Designing an antibody Fv against Lactococcus MsrB

How does a binder grip a surface where acidic side chains, which prefer water, lie beside proline and phenylalanine rings, which prefer cover? That is the problem posed by this mostly loop-built site on the peptide methionine sulfoxide reductase MsrB of Lactococcus lactis subsp. cremoris. None of these binders has been made or tested; structures and binding effects alike are computed.

Target sequence: MKKEELKKKLSPLAYRVTQENGTEAPFTNEFDDFFEKGLYVDIVSGEPLFTSLDKYQSGCGWPAFTQPIDKKMVKEKRDKSLFMERTEVRSSNADSHLGHVFTDGPLDKGGLRYCINSAALRFIPFDQLESEGYGDYIKYFS

Starting Fv: VH: QVQLVQSGAEVKKPGASVKVSCKASGYTFTTSFMHWVRQAPGQGLEWMGYILPKSGRTKYNEKFKGKATMTSDTSASTAYMELSSLRSDDTAVYYCARWGEDTPNGDDYWGQGTTVTVSS VL: DIVMTQSPSTLSASVGDRVTITCKASQSVGNYLAWYQQKPGKAPKLLISDATSLQSGVPSRFSGSGSGTEFTLTISSLQPDDFATYFCQQRDGLPFTFGQGTKLEIK

Modelled complex:
């Protein structure tokens, strides 16, 4: 999708986050305290990224997940910004900046915390998965 | 041209309630957080909480839980804050604001303020 | 609550002076720090976001610096329009909190 089309389709924050590696403010984002059942997809491409079953309350001010829906849907990249090394997470198809992954997550769920910008995500309620064309992903909620 | 226009000044007695309105224009109301900030006479600024009109989701400063109720009417592009059981120390100017994280240029937009006076 | 402490509380200065206002946070707020200007009877006006980012339409004589727990707003050459009250605000943790303010007065 061309840059100008993305600027028209995306909010300014979503564009800055996904295309320019921005980070939205903590605690003032759509999904940091949101736990409805459903699927989180890339706001640019619609590719599936996370489910609500892997979402948990980390207290960090951004939506946190223990794992992606499938490891192949995200890419990881070393990030040395802010005088520390972090692992950046990007979507595999749209190459959107999503956030970072940390090793301080719940140990019984694999020890990882995917700390994701809400502005990179679109939420599809579970009961709308079939009608939205995401019926193949219903199986991930059983 | 983003604009937040608040309802007019109110004079109330202790024990009453007041509902301040904030009518928004010039942007997509439903997907931007609306913050409420108070300023008592001669005092600093206090964040009271916010609402996301799309979902109705709110967060309150603990100091104002039970005192303030934030709602919105998406069809009218208007946010509301109701203060209950008013006391004299609720006398303040109340602002609505859209903060820069949801704006094209990172700029804030504030309402003009609503003065609420509580006196016996 | 994260306490934001500004100094000085009042500052007297002349047109053309370089002035500095500091803001200390009771715990690290990263770079999630804003500076506001407020004139009597008016809503606050955002000057600096993310500790250092100058807002559009704000004169280049304003600058912000710092990170973590200590932040500075600097006006390099004070102009008559700059006499106002200045607030810092952290947006890192709930509740979001403001400093108590610094009143900048004409000498």
């Amino acid at each position: 999708m061309k840059k100008e089309e993305l600027k028209k389709k995306l909010s300014p924050l979503a564009y800055r986050v996904t295309q320019e590696n921005g980070t939205e403010a903590p605690f003032t984002n759509e999904f940091d305290d949101f736990f409805e059942k459903g699927l989180y997809v890339d706001i640019v491409s619609g590719e599936p990224l996370f489910t609500s079953l892997d979402k948990y309350q980390s207290g960090c001010g951004w939506p946190a997940f223990t794992q992606p829906i499938d490891k192949k849907m995200v890419k990881e990249k070393r990030d040395k910004s802010l005088f520390m090394e972090r692992t950046e997470v990007r979507s595999s198809n749209a190459d959107s900046h999503l956030g970072h992954v940390f090793t301080d997550g719940p140990l019984d769920k694999g020890g990882l915390r995917y700390c994701i910008n809400s502005a990179a995500l679109r939420f599809i309620p579970f009961d709308q998965l079939e009608s939205e064309g995401y019926g193949d992903y219903i199986k991930y909620f059983s | 041209q983003v604009q937040l226009v608040q309802s007019g000044a109110e004079v109330k007695k202790p024990g009453a309630s007041v509902k301040v309105s904030c009518k928004a224009s010039g942007y997509t109301f439903t997907t931007s957080f609306m913050h409420w900030v108070r300023q008592a006479p001669g005092q600093g600024l206090e964040w009271m909480g916010y609402i996301l009109p799309k979902s109705g989701r709110t967060k309150y400063n603990e100091k104002f839980k039970g005192k303030a109720t934030m709602t919105s009417d998406t069809s009218a592009s208007t946010a509301y804050m109701e203060l209950s059981s008013l006391r004299s120390d609720d006398t303040a100017v109340y602002y609505c604001a859209r903060w820069g994280e949801d704006t094209p240029n990172g700029d804030d937009y504030w309402g003009q303020g609503t003065t609420v006076t509580v006196s016996s | 609550d994260i306490v934001m402490t500004q100094s000085p509380s009042t500052l007297s200065a002349s047109v053309g002076d370089r002035v500095t206002i500091t803001c200390k946070a009771s715990q690290s707020v990263g770079n999630y720090l804003a500076w506001y200007q407020q004139k009597p009877g008016k809503a606050p006006k955002l000057l600096i976001s993310d500790a250092t980012s100058l807002q559009s339409g704000v004169p280049s004589r304003f600058s912000g610096s710092g990170s973590g727990t200590e932040f500075t707003l600097t006006i390099s050459s004070l102009q008559p329009d700059d006499f106002a009250t200045y607030f810092c605000q952290q947006r890192d943790g709930l509740p979001f909190t403001f400093g108590q303010g610094t009143k900048l007065e004409i000498k």

H: and L: mark the binder's heavy and light chains, and unprefixed residues are the target's. Numbering runs sequentially along each chain. Each candidate is built on and compared with the reference, the best design so far.

Q: Can I order H:K59A with L:G93F without worrying about losing binding?

A: No, predicted binding drops sharply. H:K59, in CDR-H2, forms a salt bridge with D33 that alanine cannot make, while L:G93, in CDR-L3, only grazes F27. The candidate cannot be placed reliably on the target, and either mutation could be responsible.

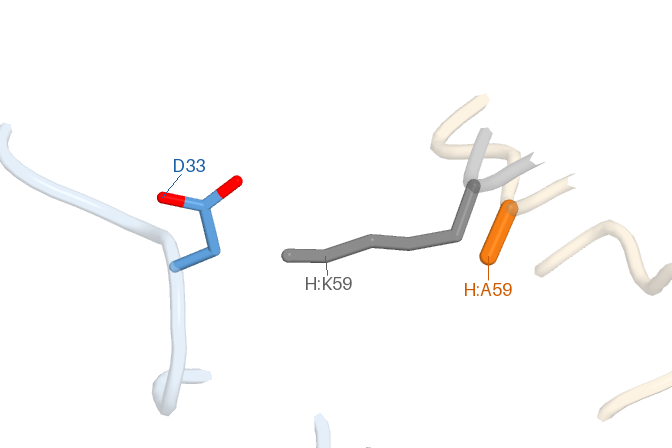
H:K59A beside D33, with the old side chain gray, the new one orange and the target residue blue. Only one of the repeated predictions is pictured each time, with dashes for its possible hydrogen bonds; only those that persist from model to model count as bonds in the text.

Q: Relative to the reference, would L:Y32W with L:D92N be expected to raise or lower binding?

A: Raise it, most likely. In CDR-L1, L:Y32 rests on P26 and W62, whereas tryptophan lies along T23, E24, A25 and P26. Position L:92 skims P26 and F27 before and after. The broader ring is a plausible cause, but removing a negative charge near an acidic site may also help. This pair becomes the reference.

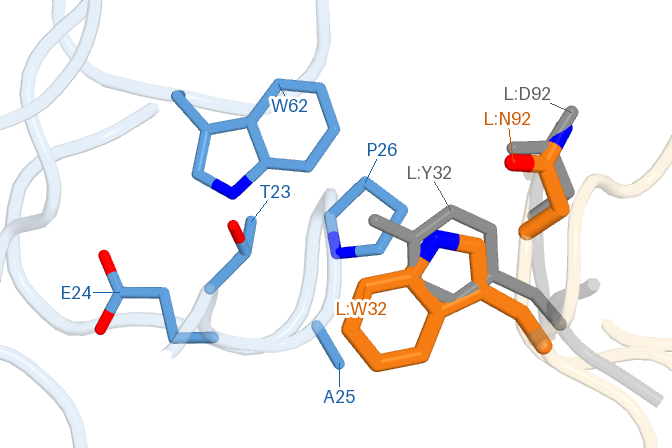
L:Y32W and L:D92N with T23, E24, A25, P26 and W62.

Q: Is binding gained or reduced with H:R57L and H:G100S?

A: Reduced, by prediction. H:R57, in CDR-H2, hydrogen-bonds to the N29 backbone and pairs with D32; leucine just leans on E30. The new CDR-H3 serine brushes R16. Losing the polar contacts may explain the drop.

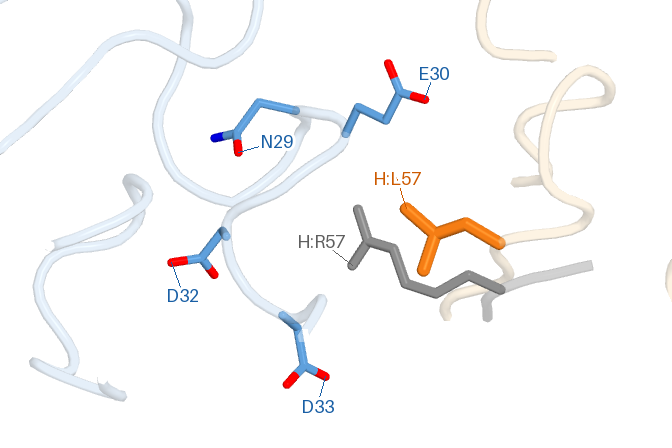
H:R57L with N29, E30, D32 and D33.

Q: Up, down, or flat: binding after H:G100S with H:E101Q?

A: About flat, as modelled. In CDR-H3, H:E101 has a backbone hydrogen bond with R16; glutamine instead meets A25 and hydrogen-bonds to T28, perhaps an even trade. The serine finds no lasting contact, and the reference stays.

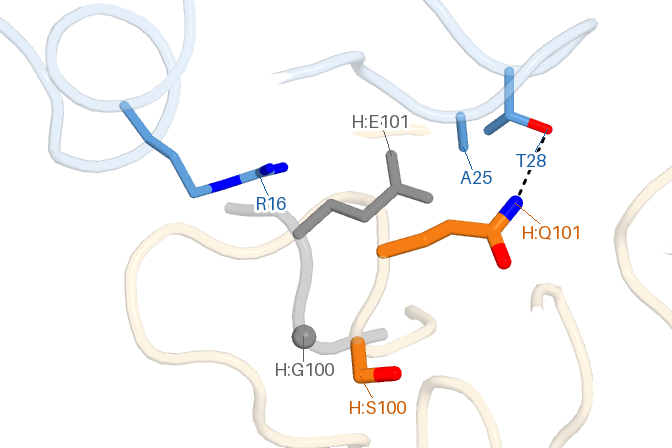
H:E101Q and H:G100S with R16, A25 and T28.

Q: Can I order H:Y50N without worrying about losing binding?

A: Yes, binding is predicted to improve. This CDR-H2 tyrosine sits against F27 and T28 and hydrogen-bonds to the F27 backbone, while asparagine hardly reaches T28. However, H:K59 takes over the bond to F27, and H:R57 exchanges its N29 bond for packing on F34. The smaller residue may let its neighbours settle better, and it is carried forward.

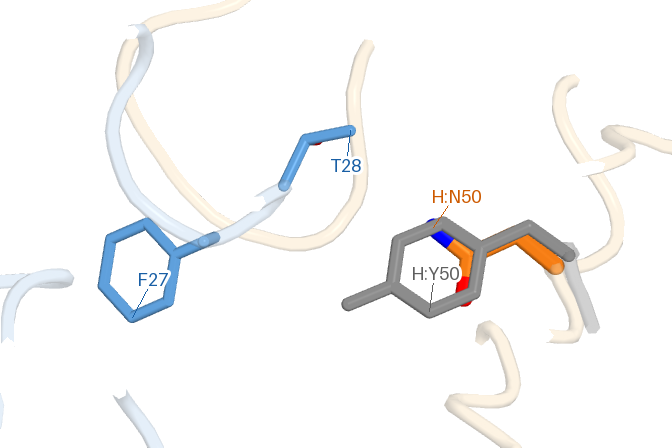
H:Y50N with F27 and T28.

Q: Would L:L94E be expected to raise or lower binding?

A: Lower it, most likely by a lot. This CDR-L3 leucine packs against F27, which glutamate scarcely reaches, and H:K59 loses its bond to the F27 backbone. A carboxylate probably suits neither the ring nor the nearby acids.

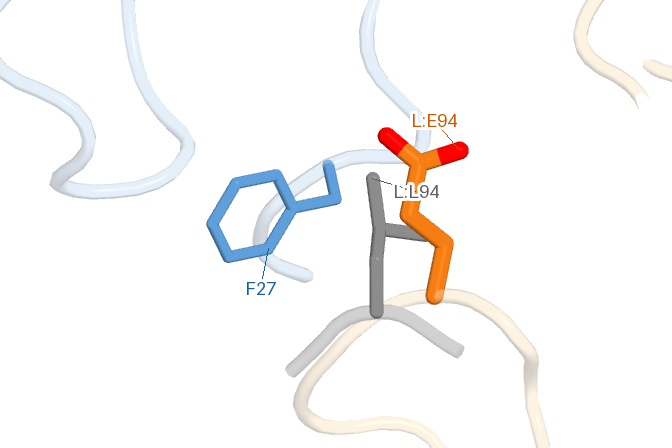
L:L94E with F27.

Q: Is binding gained or reduced with H:F33T?

A: Greatly reduced, in the prediction. The CDR-H1 phenylalanine covers T28 and N29, but threonine only grazes T28. New hydrogen bonds to T28 from H:N50 and H:R57 apparently cannot replace the ring's packing.

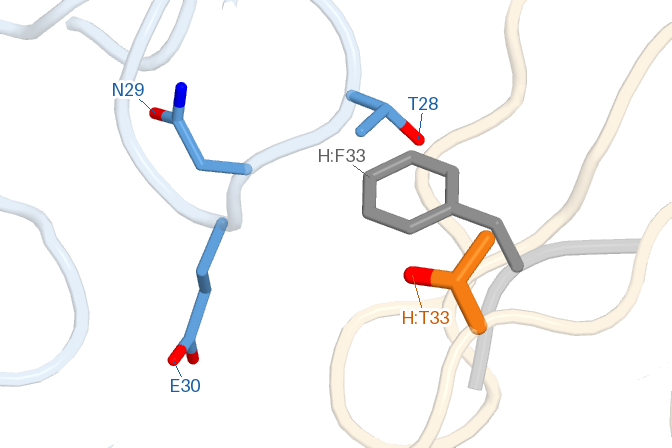
H:F33T with T28, N29 and E30.

Q: Up, down, or flat: binding after L:N92F with L:L94R?

A: Down, as computed. Position L:92 stays marginal. Arginine keeps the packing on F27, bonds to its backbone and pairs with D32, but H:K59 loses those same polar contacts and shifts to D33. The arginine may merely displace a neighbour.

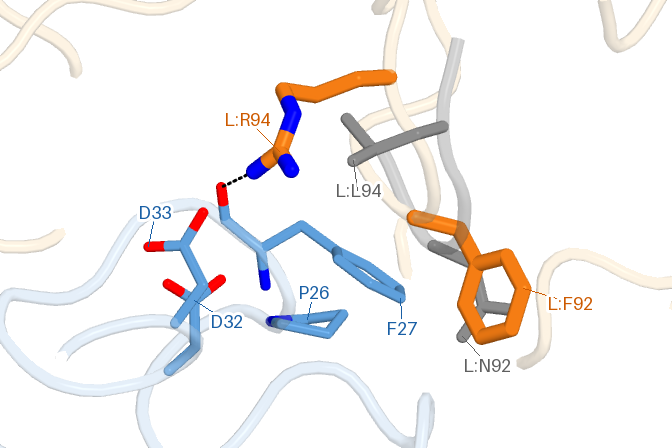
L:L94R and L:N92F with P26, F27, D32 and D33.

Q: Can I order L:W32K without worrying about losing binding?

A: No, predicted binding falls steeply. Lysine hydrogen-bonds to the T23 backbone but gives up the packing from T23 to P26 and brings its positive charge near R16. L:F96 also leaves F27. Lost packing and repulsion probably both contribute.

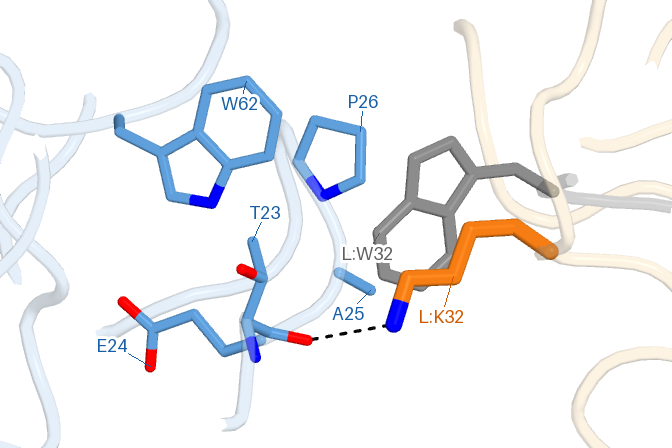
L:W32K with T23 through P26 and W62.

Q: Would H:L52H be expected to raise or lower binding?

A: Neither; predicted binding is about unchanged. Both side chains lie against E30 from CDR-H2, suggesting some tolerance here. H:R57 gains salt bridges with D32 and D33 to no evident benefit, and the reference stays.

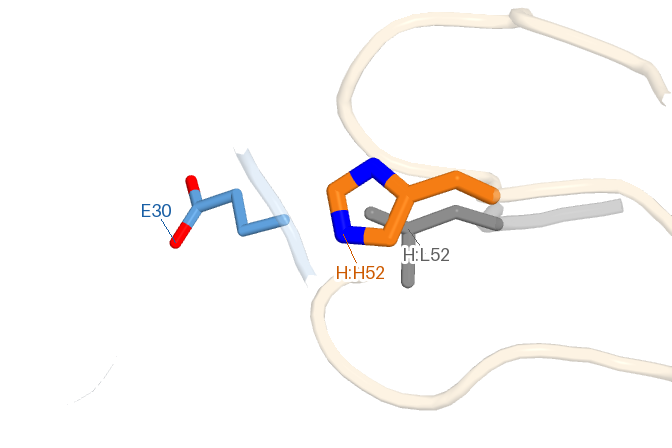
H:L52H with E30.

Q: Is binding gained or reduced with H:R57F?

A: Reduced, as modelled. In this reference the arginine hydrogen-bonds to the E30 backbone and rests on F34. Phenylalanine does neither and sits against D33, probably a poor partner for a nonpolar ring.

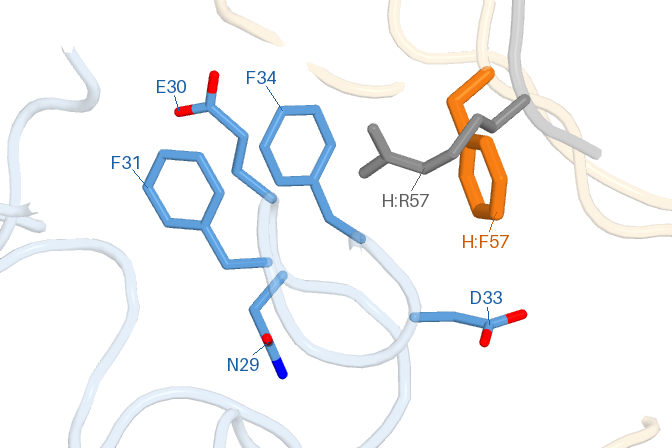
H:R57F with E30, D33 and F34.

Q: Up, down, or flat: binding after L:W32L?

A: Far down, by prediction. Of the stretch that tryptophan covers, leucine reaches only P26, and L:F96 again loses F27. Hydrophobicity alone seems insufficient without a broad, flat face.

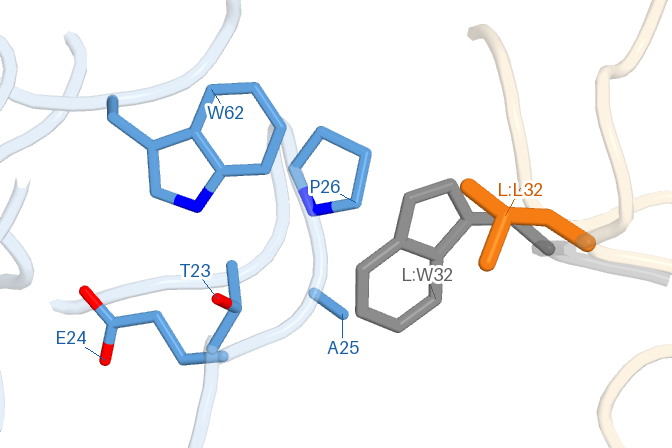
L:W32L with T23 through P26 and W62.

Q: Can I order H:R57L with H:N105G without worrying about losing binding?

A: Yes, binding is expected to improve. Leucine gives up the E30 backbone bond but stays on F34. Position H:105, in CDR-H3, has no lasting contact either way, yet H:P104 now meets R16, so glycine may let the loop adjust.

Earlier, with H:Y50 present and H:G100S as its partner, the same leucine lay on E30 and the candidate lost ground. Context seems to matter, and neither mutation can take sole credit. Both enter the reference.

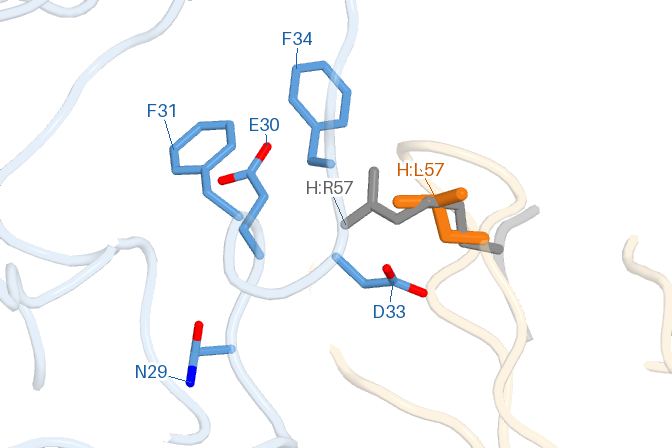
H:R57L with E30, D33 and F34.

Q: Would H:E101Y with L:L94Y be expected to raise or lower binding?

A: Lower it, most likely severely. In the reference, H:E101 lies against T28 and L:L94 against F27. The tyrosines yield no dependable model of the complex, so contacts cannot explain the loss.

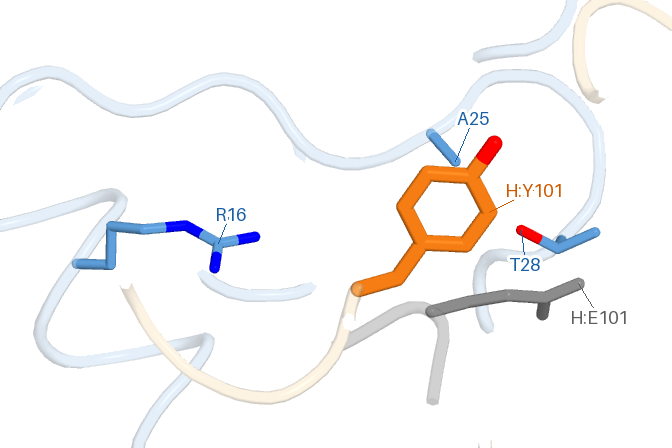
H:E101Y with R16, A25 and T28.

Q: Is binding gained or reduced with H:K59N and H:T103Y?

A: Greatly reduced, as computed. H:K59 bonds to the F27 backbone and pairs with D32, while H:T103, in CDR-H3, skims P12 and R16. The candidate's placement is uncertain, so blaming the loss of lysine's reach and charge is only an inference.

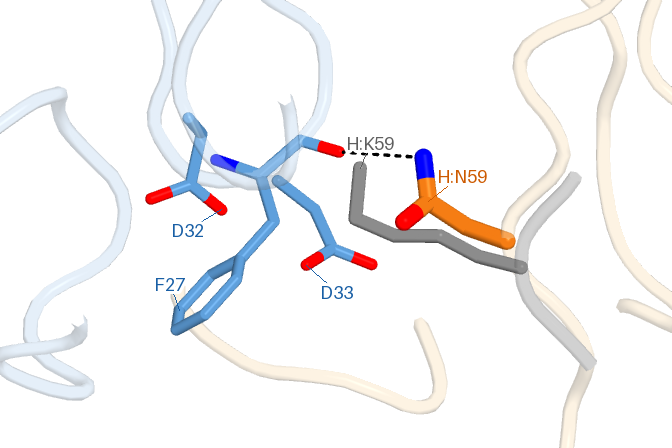
H:K59N with F27, D32 and D33.

Q: Up, down, or flat: binding after H:K59Y with L:N92Y?

A: Far down, in the prediction. H:Y59 lies against F27, D32 and D33, hydrogen-bonding to D32 and the D33 backbone, while L:92 remains peripheral. But the salt bridge is gone, and H:L57 moves from F34 to D33. Neutral contacts may be a poor substitute for the charge pair.

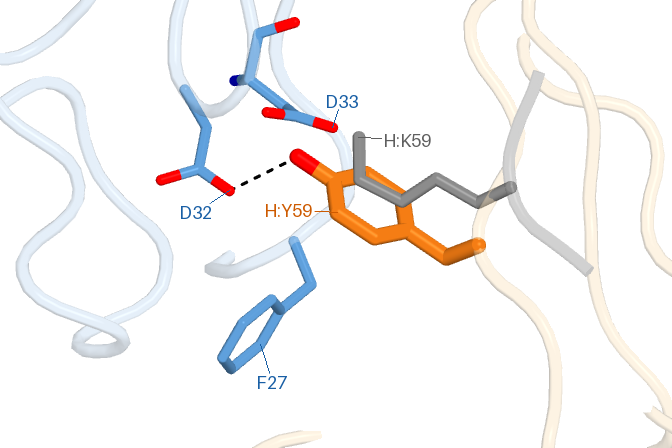
H:K59Y with F27, D32 and D33.

Q: Can I order L:W32V with L:N92L without worrying about losing binding?

A: No, predicted binding drops heavily. Tryptophan covers E24, A25 and P26, whereas valine holds no steady contact, and L:92 still only brushes P26 and F27. The missing ring is the likelier cause.

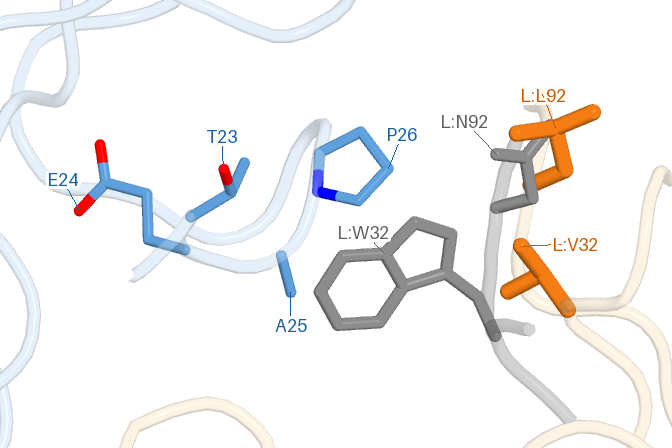
L:W32V and L:N92L with T23 through P26.

The best design overall carries H:Y50N, H:R57L, H:N105G, L:Y32W and L:D92N. It is predicted to bind far better than the start, with a confidently modelled interface.

Final Fv: VH: QVQLVQSGAEVKKPGASVKVSCKASGYTFTTSFMHWVRQAPGQGLEWMGNILPKSGLTKYNEKFKGKATMTSDTSASTAYMELSSLRSDDTAVYYCARWGEDTPGGDDYWGQGTTVTVSS VL: DIVMTQSPSTLSASVGDRVTITCKASQSVGNWLAWYQQKPGKAPKLLISDATSLQSGVPSRFSGSGSGTEFTLTISSLQPDDFATYFCQQRNGLPFTFGQGTKLEIK

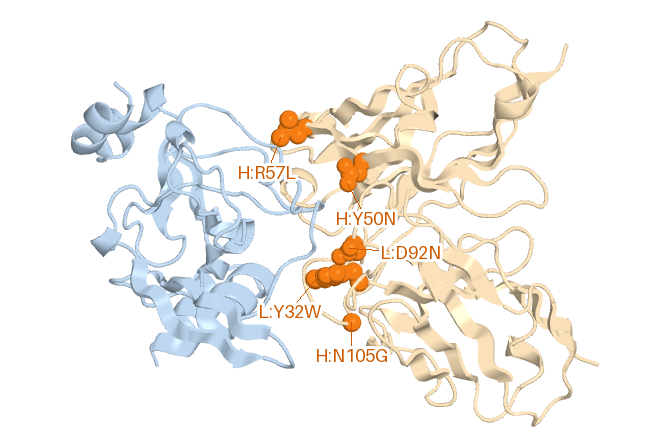
The whole final complex, with the target pale blue, the binder pale orange and side chains that differ from the start as orange spheres.

Q: What does this target want from a binder?

A: The predictions favor broad packing along the loop from E24 to N29: tryptophan at L:32 over E24 to P26, L:L94 and L:F96 against F27, and phenylalanine at H:33 over T28 and N29. Lysines meet the acids beyond, with H:K54 at E30 and H:K59 linking D32 to the F27 backbone. Every candidate replacing H:K59 fares far worse, though each carries a second mutation. From CDR-H3, H:D102 and H:P104 reach the helix bearing L13 and R16.

The predictions also favor the smaller asparagine over tyrosine at H:50 and, in that setting, H:L57 on F34 together with H:G105. H:52 accepts leucine or histidine. They argue against smaller, nonaromatic residues at L:32 or H:33, glutamate at L:94 and phenylalanine at H:57, and less firmly against arginine or tyrosine at L:94. An added hydrogen bond or salt bridge is no assurance of better predicted binding, especially when it costs packing or displaces a neighbour.